Designing a minibinder against a HicA toxin

The target is an archaeal HicA family toxin from a type II toxin-antitoxin system. Its binding site runs across a set of strands, their neighboring loops and the start of a helix, mixing hydrophobic patches with charged side chains.

Target sequence: MMKLPVISGKEMAKFLAGLGFMQIGQRGSHVIFLKEIAGRRCKPVVPLHSELAPGTLLSIIKQAGMTRKEFMELYYKR

Starting binder, 77 residues: DIQELKDILRQIEEDVDFPPDDDDKEIFMSMVDTVFDYVEEAKGASPRERRRLLRLARRARRELLRLYREYKRRLRQ

The two are predicted to dock like this:
Amino acid sequence: MMKLPVISGKEMAKFLAGLGFMQIGQRGSHVIFLKEIAGRRCKPVVPLHSELAPGTLLSIIKQAGMTRKEFMELYYKR
Amino acid sequence: DIQELKDILRQIEEDVDFPPDDDDKEIFMSMVDTVFDYVEEAKGASPRERRRLLRLARRARRELLRLYREYKRRLRQ
């Protein structure tokens, strides 16, 4: 079973951009994205910190409209 | 401080009518969660990792409080 990666906010932001999320705003070090998926507006917020806590990464994945499993498949196949 | 952060979250929830830009609500909620997530991870960490995670939590807390104060200043307008 694959583990969640330990990644920076910049790496996560780049990953989301590669999936078609568009940056629509930023407050301090927190960037908010937007992508419409299956009629839903998904708005993940990514802290541009050197390391994302596991709970924070899981929240971003959920906000992006993905399950943990979907994220893992996309992340590790790239 | 966890209690102060919970008080801020409660105020954000009571202000359901964030300005027309919903993004501020999403960002504030993310900042609160980020602080809690660092603190929670630190609870099970080695002493070295705990110190690092708490430094990240304190940085995140400072950013949250700064933006919250800016938000409250705008509401006084």

Binder helix 2 lies across the site, from target R27, I32 and V45 on the strands to target P54, G55 and T56 in the helix. Binder helix 3 reaches the target's loop residues S29 and E51. All structures and changes in binding here come from computation, not measurement. Each variant is built on the best design so far, the current lead, and compared with it.

The first swap, I27T, changes a helix 2 isoleucine that rests against target R27, I32 and V45. The variant is predicted to bind far worse. No reliable bound structure emerges. Threonine is branched like isoleucine but smaller and polar, so it probably covers this largely hydrophobic patch poorly.

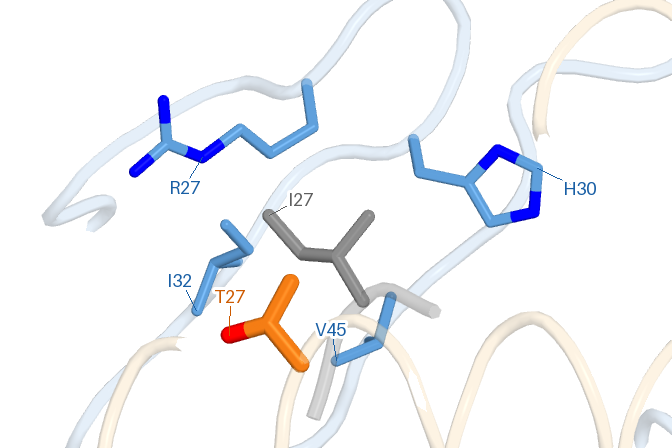
I27T beside target R27, H30, I32 and V45, with the old side chain in gray, the new one in orange and target residues in blue. Here and below, any dashes link polar atoms that lie close in one sampled model; some don't hold up in repeat predictions, and the text doesn't count them.

R52Y replaces the helix 3 arginine that forms a salt bridge with target E51. The calculation strongly disfavors it and cannot place the binder with confidence. A likely reason is that tyrosine offers the glutamate no positive charge.

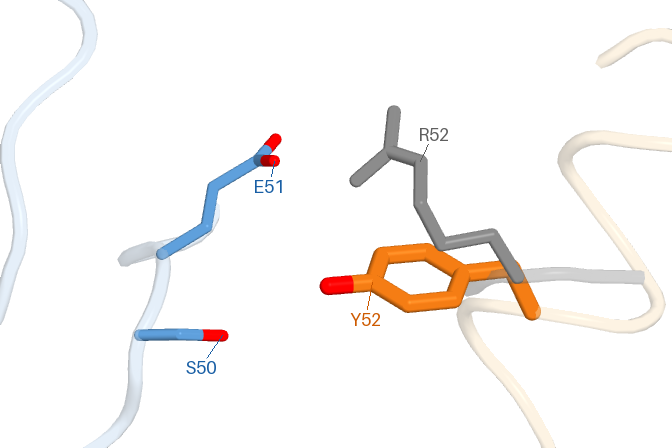
R52Y, overlaid on the earlier design's pose, near target S50 and E51.

Binder Y38, on helix 2, hydrogen-bonds to target H49 and the backbone of target E51 while leaning on target A53. The swap Y38G is expected to hurt badly, and it leaves the binding arrangement uncertain. Glycine has neither the ring nor the hydroxyl, and its flexibility may also loosen the helix.

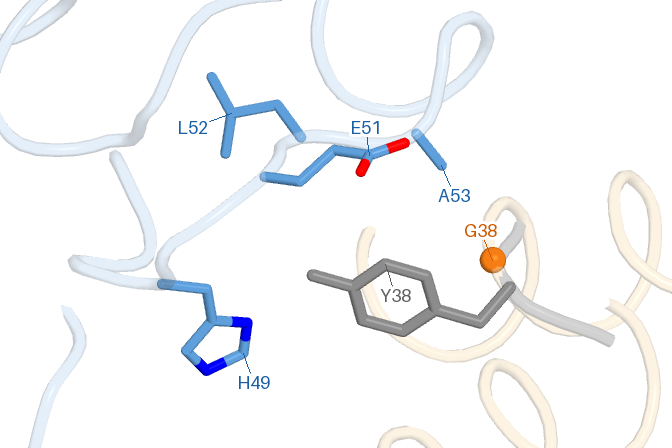
Y38G, overlaid on the earlier pose, with target H49, E51, L52 and A53.

A60M lengthens a helix 3 alanine that only grazes target H49. This is predicted to be very harmful. With no dependable complex to inspect, the cause is unclear, though there may be too little room for methionine.

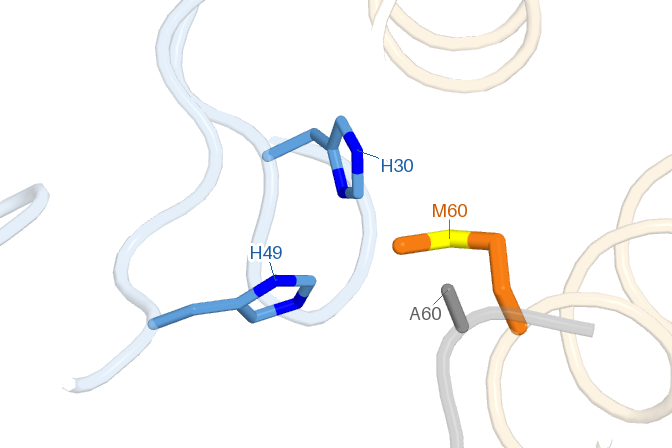
A60M, overlaid on the earlier pose, near target H30 and H49.

I27Y puts an aromatic side chain where the binder's isoleucine meets target R27, I32 and V45. The variant is predicted to bind much worse, and its placement is unresolved. Tyrosine may reach too far, or bury its hydroxyl where no partner can replace the water it loses.

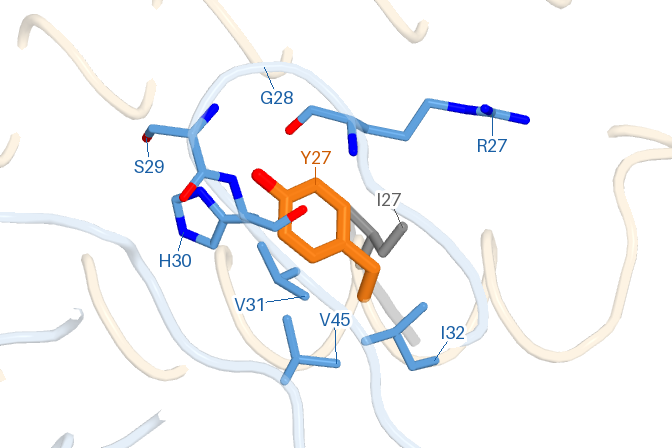
I27Y, overlaid on the earlier pose, among target residues including R27, H30, I32 and V45.

R52T sets a short, neutral side chain in place of the binder arginine paired with target E51. It is heavily disfavored by the calculation, which finds no convincing complex. A large replacement and a small one have now fared alike, suggesting that the lost salt bridge is the common cause.

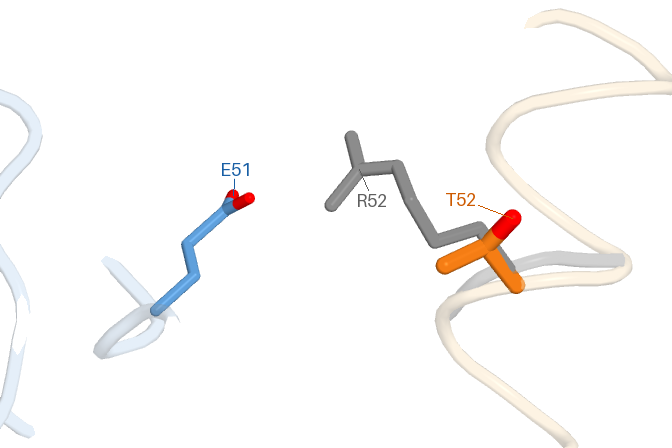
R52T, overlaid on the earlier pose, opposite target E51.

D37N turns an acid on helix 2 into its amide. The aspartate lies against target G55 and T56, hydrogen-bonding to both the backbone and the side chain of that threonine. This variant is predicted to bind better and becomes the current lead. Asparagine keeps the packing and the side-chain hydrogen bond but loses the backbone one, while binder D33 gains a hydrogen bond to target S59. A neutral group may be cheaper to bury here than a charge.

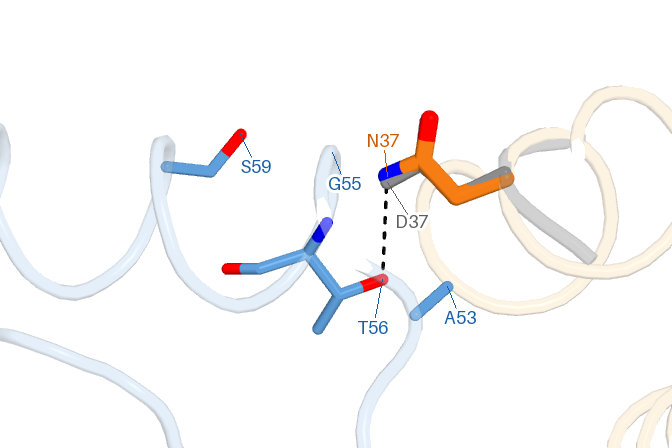
D37N with target A53, G55, T56 and S59.

E63D shortens the helix 3 glutamate that hydrogen-bonds to target S29. The swap is expected to hurt. Aspartate still makes that bond, but binder N37 no longer packs against target T56. Perhaps the binder shifts to let the shorter side chain reach, at a cost elsewhere.

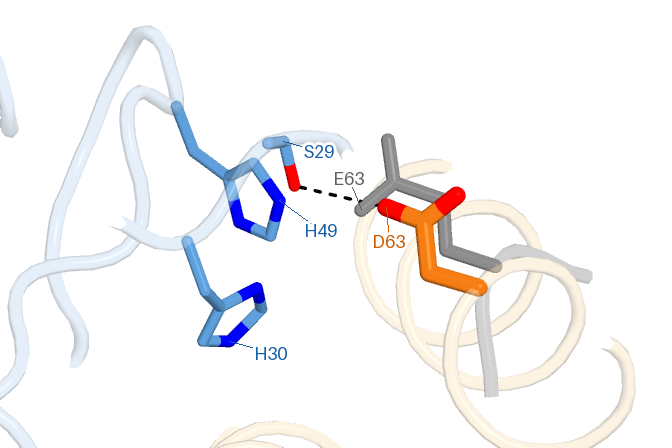
E63D near target S29, H30 and H49.

Y38L exchanges the binder tyrosine that, in the current lead, presses on target H49 and A53 and hydrogen-bonds to target H49 and the E51 backbone. The variant is predicted to bind far worse. Leucine merely brushes target A53. Hydrophobic bulk alone seems insufficient for this loop, which tyrosine engages through both its reach and its hydroxyl.

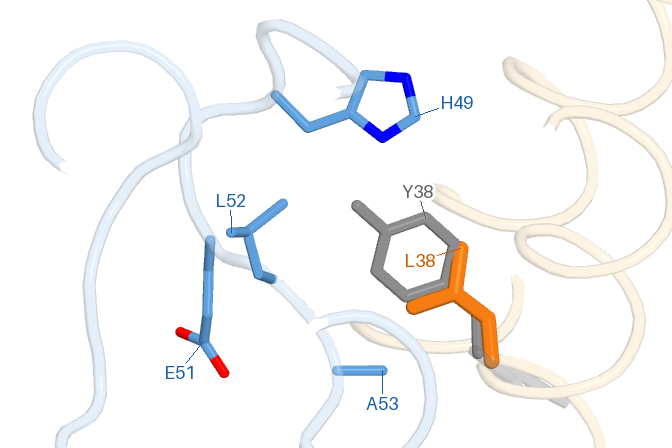
Y38L beside target H49, E51, L52 and A53.

D23E and R52E come together. Binder D23 touches target I32 and forms a salt bridge with target K43, while binder R52 pairs with target E51. The combination is predicted to be very harmful and yields no trustworthy bound structure. Placing a negative charge opposite target E51 is the likelier culprit, given the other swaps at binder position 52, but the effect of D23E cannot be separated out.

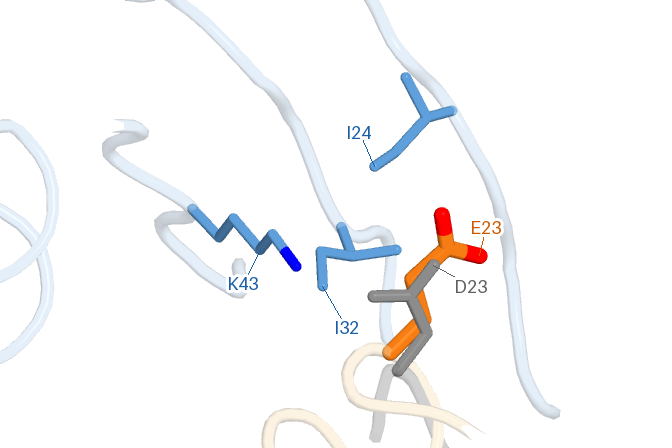
D23E with target I24, I32 and K43.

M31Q alters the helix 2 methionine that lies against target H30. The calculation strongly disfavors the swap, and the binder's position becomes uncertain. Glutamine has a similar length, so the problem is probably its polar amide, a poor substitute for methionine's nonpolar surface against the histidine ring.

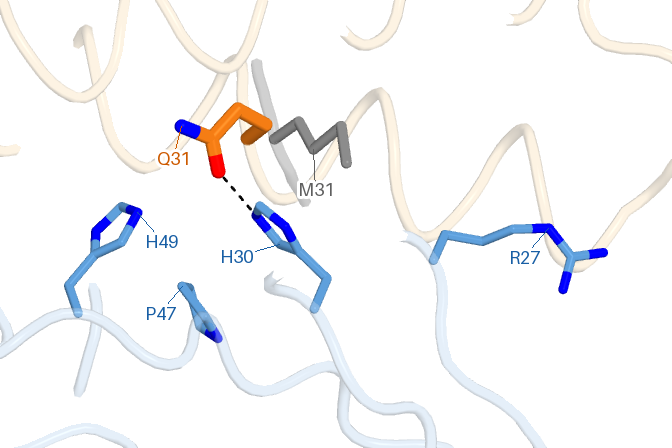
M31Q among target R27, H30, P47 and H49.

T34H introduces a ring where a helix 2 threonine contacts target P47. It is expected to hurt a great deal. Histidine reaches target V45, P47 and T56, binder E26 moves from target I32 to K43, and binder E41 gains a hydrogen bond to the target's G55 backbone. However, binder Y38 loses its bond to the target's E51 backbone. The bulkier residue may wedge the helix out of position, so added contacts need not mean a better fit.

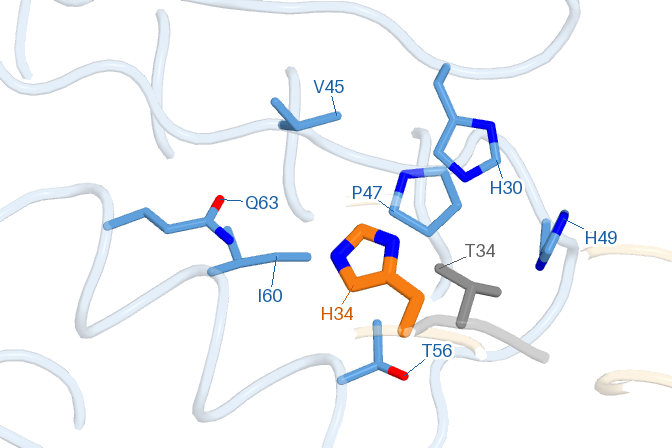
T34H with target residues including H30, V45, P47 and T56.

The next variant combines I12L and I27F. Binder I12, on helix 1, has no lasting contact with the target, whereas binder I27 sits on target R27, I32 and V45. The pair is favored by the calculation, and both swaps join D37N in the current lead. Phenylalanine rests on target R27, H30 and V45, and binder E63 now packs against target G28 and S29. Binder D23 and E26 lose touch with target I32, as does binder S30 with target V45. A ring without tyrosine's hydroxyl plausibly suits this patch, but neither swap is tested alone, so the credit belongs to the pair.

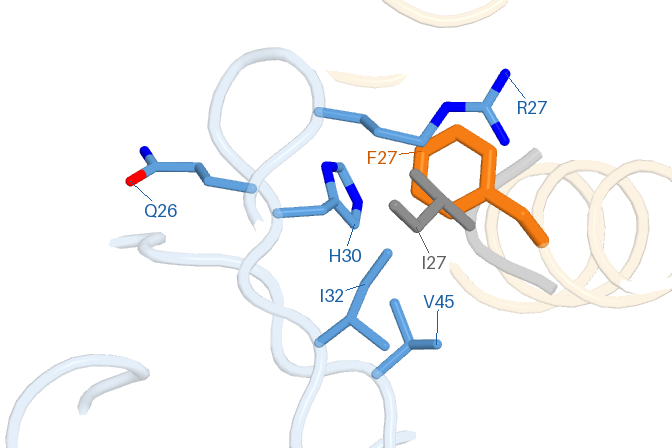
I27F with target Q26, R27, H30, I32 and V45.

E41D trims the helix 2 glutamate that leans on target P54. The variant is predicted to bind much worse. Aspartate only skims target A53, P54 and G55, although binder N37 gains a hydrogen bond to the target's G55 backbone. Since the charge is unchanged, glutamate's extra methylene probably matters for reaching the proline, and aspartate is also less suited to helices.

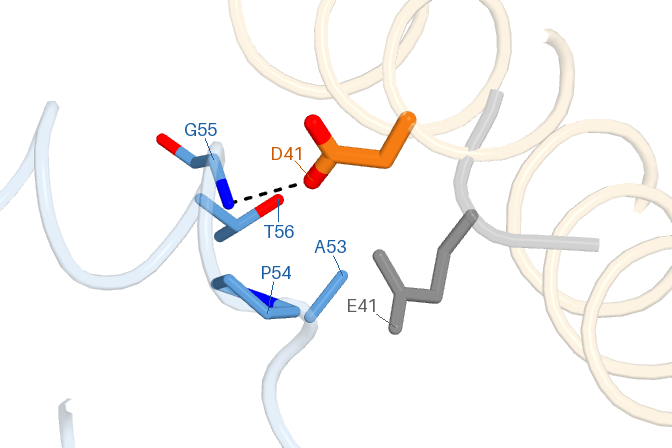
E41D near target A53, P54, G55 and T56.

F27Q replaces the binder ring that covers target R27, H30 and V45. This is predicted to be highly harmful, with no well-defined complex. As with threonine, a polar side chain appears unable to stand in for a hydrophobic one here.

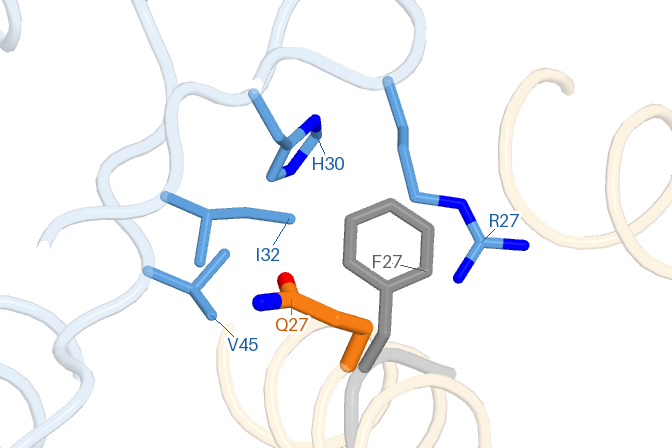
F27Q, overlaid on the earlier pose, with target R27, H30, I32 and V45.

K25Y and F27T are paired on helix 2, where K25 makes no consistent target contact and F27 meets target R27, H30 and V45. Together they are expected to hurt severely, and the binder cannot be placed reliably. The earlier I27T result points toward threonine as the cause, though K25Y could contribute.

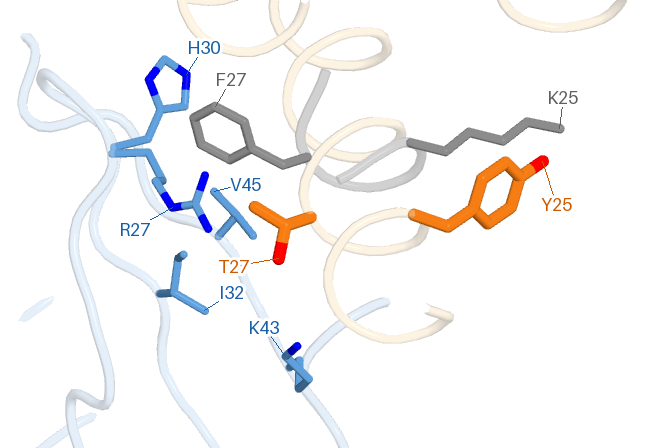
F27T and K25Y, with target R27, H30, I32, K43 and V45.

Q11E adds a negative charge on helix 1, at a position with no persistent target contact. The swap is predicted to be helpful and is kept in the current lead. Glutamate makes no regular contact either, so the contacts do not explain the gain. Longer-range attraction to the positively charged target is one possibility.

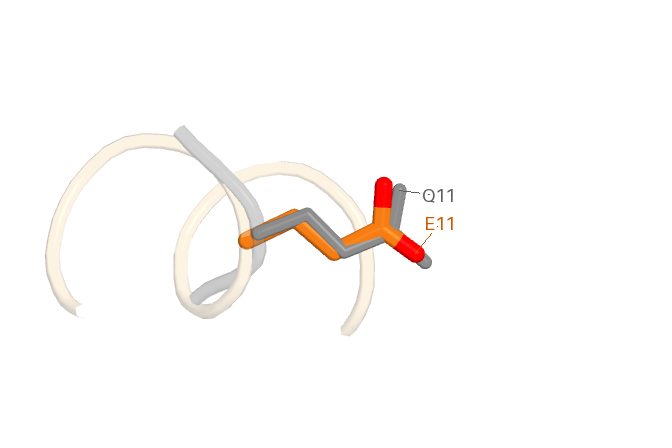
Q11E on the binder, with no target residue near enough to draw.

The best design overall carries Q11E, I12L, I27F and D37N. It is predicted to bind far better than the starting binder, and its interface is modelled with confidence.

Final sequence: DIQELKDILRELEEDVDFPPDDDDKEFFMSMVDTVFNYVEEAKGASPRERRRLLRLARRARRELLRLYREYKRRLRQ

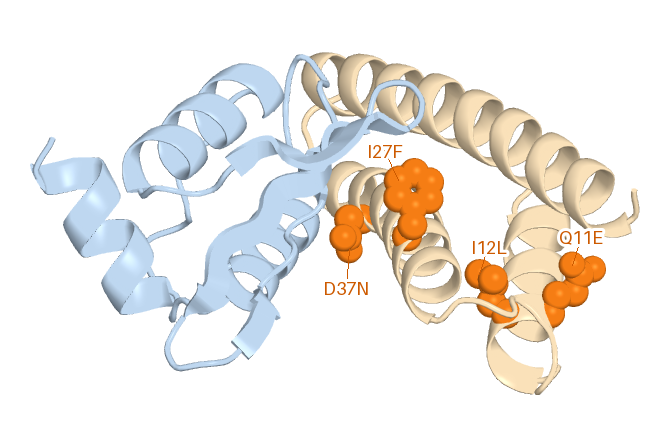
The whole final complex, with the target in pale blue, the binder in pale orange and the side chains changed from the start as orange spheres.

Against this target, the predictions favor a hydrophobic center on binder helix 2. That means phenylalanine at position 27 over target R27, H30 and V45, an improvement seen only together with L12, and methionine at 31 against target H30. Farther along the binder, they favor a compact threonine at 34, a neutral asparagine at 37 bonding to target T56, tyrosine at 38 for target H49 and the E51 backbone, and a glutamate at 41 long enough to reach target P54.

Around that center, the favored design pairs binder R52 with target E51, binder D23 with target K43 and binder D24 with target R27, though only R52 is tested alone. Binder E63 hydrogen-bonds to target S29, and binder E11 is preferred away from the interface. The predictions argue against polar or hydroxyl-bearing side chains at binder position 27, an amide at 31, added bulk at 34 or 60, shorter acids at 41 or 63, and giving up either the tyrosine at 38 or the positive charge at 52.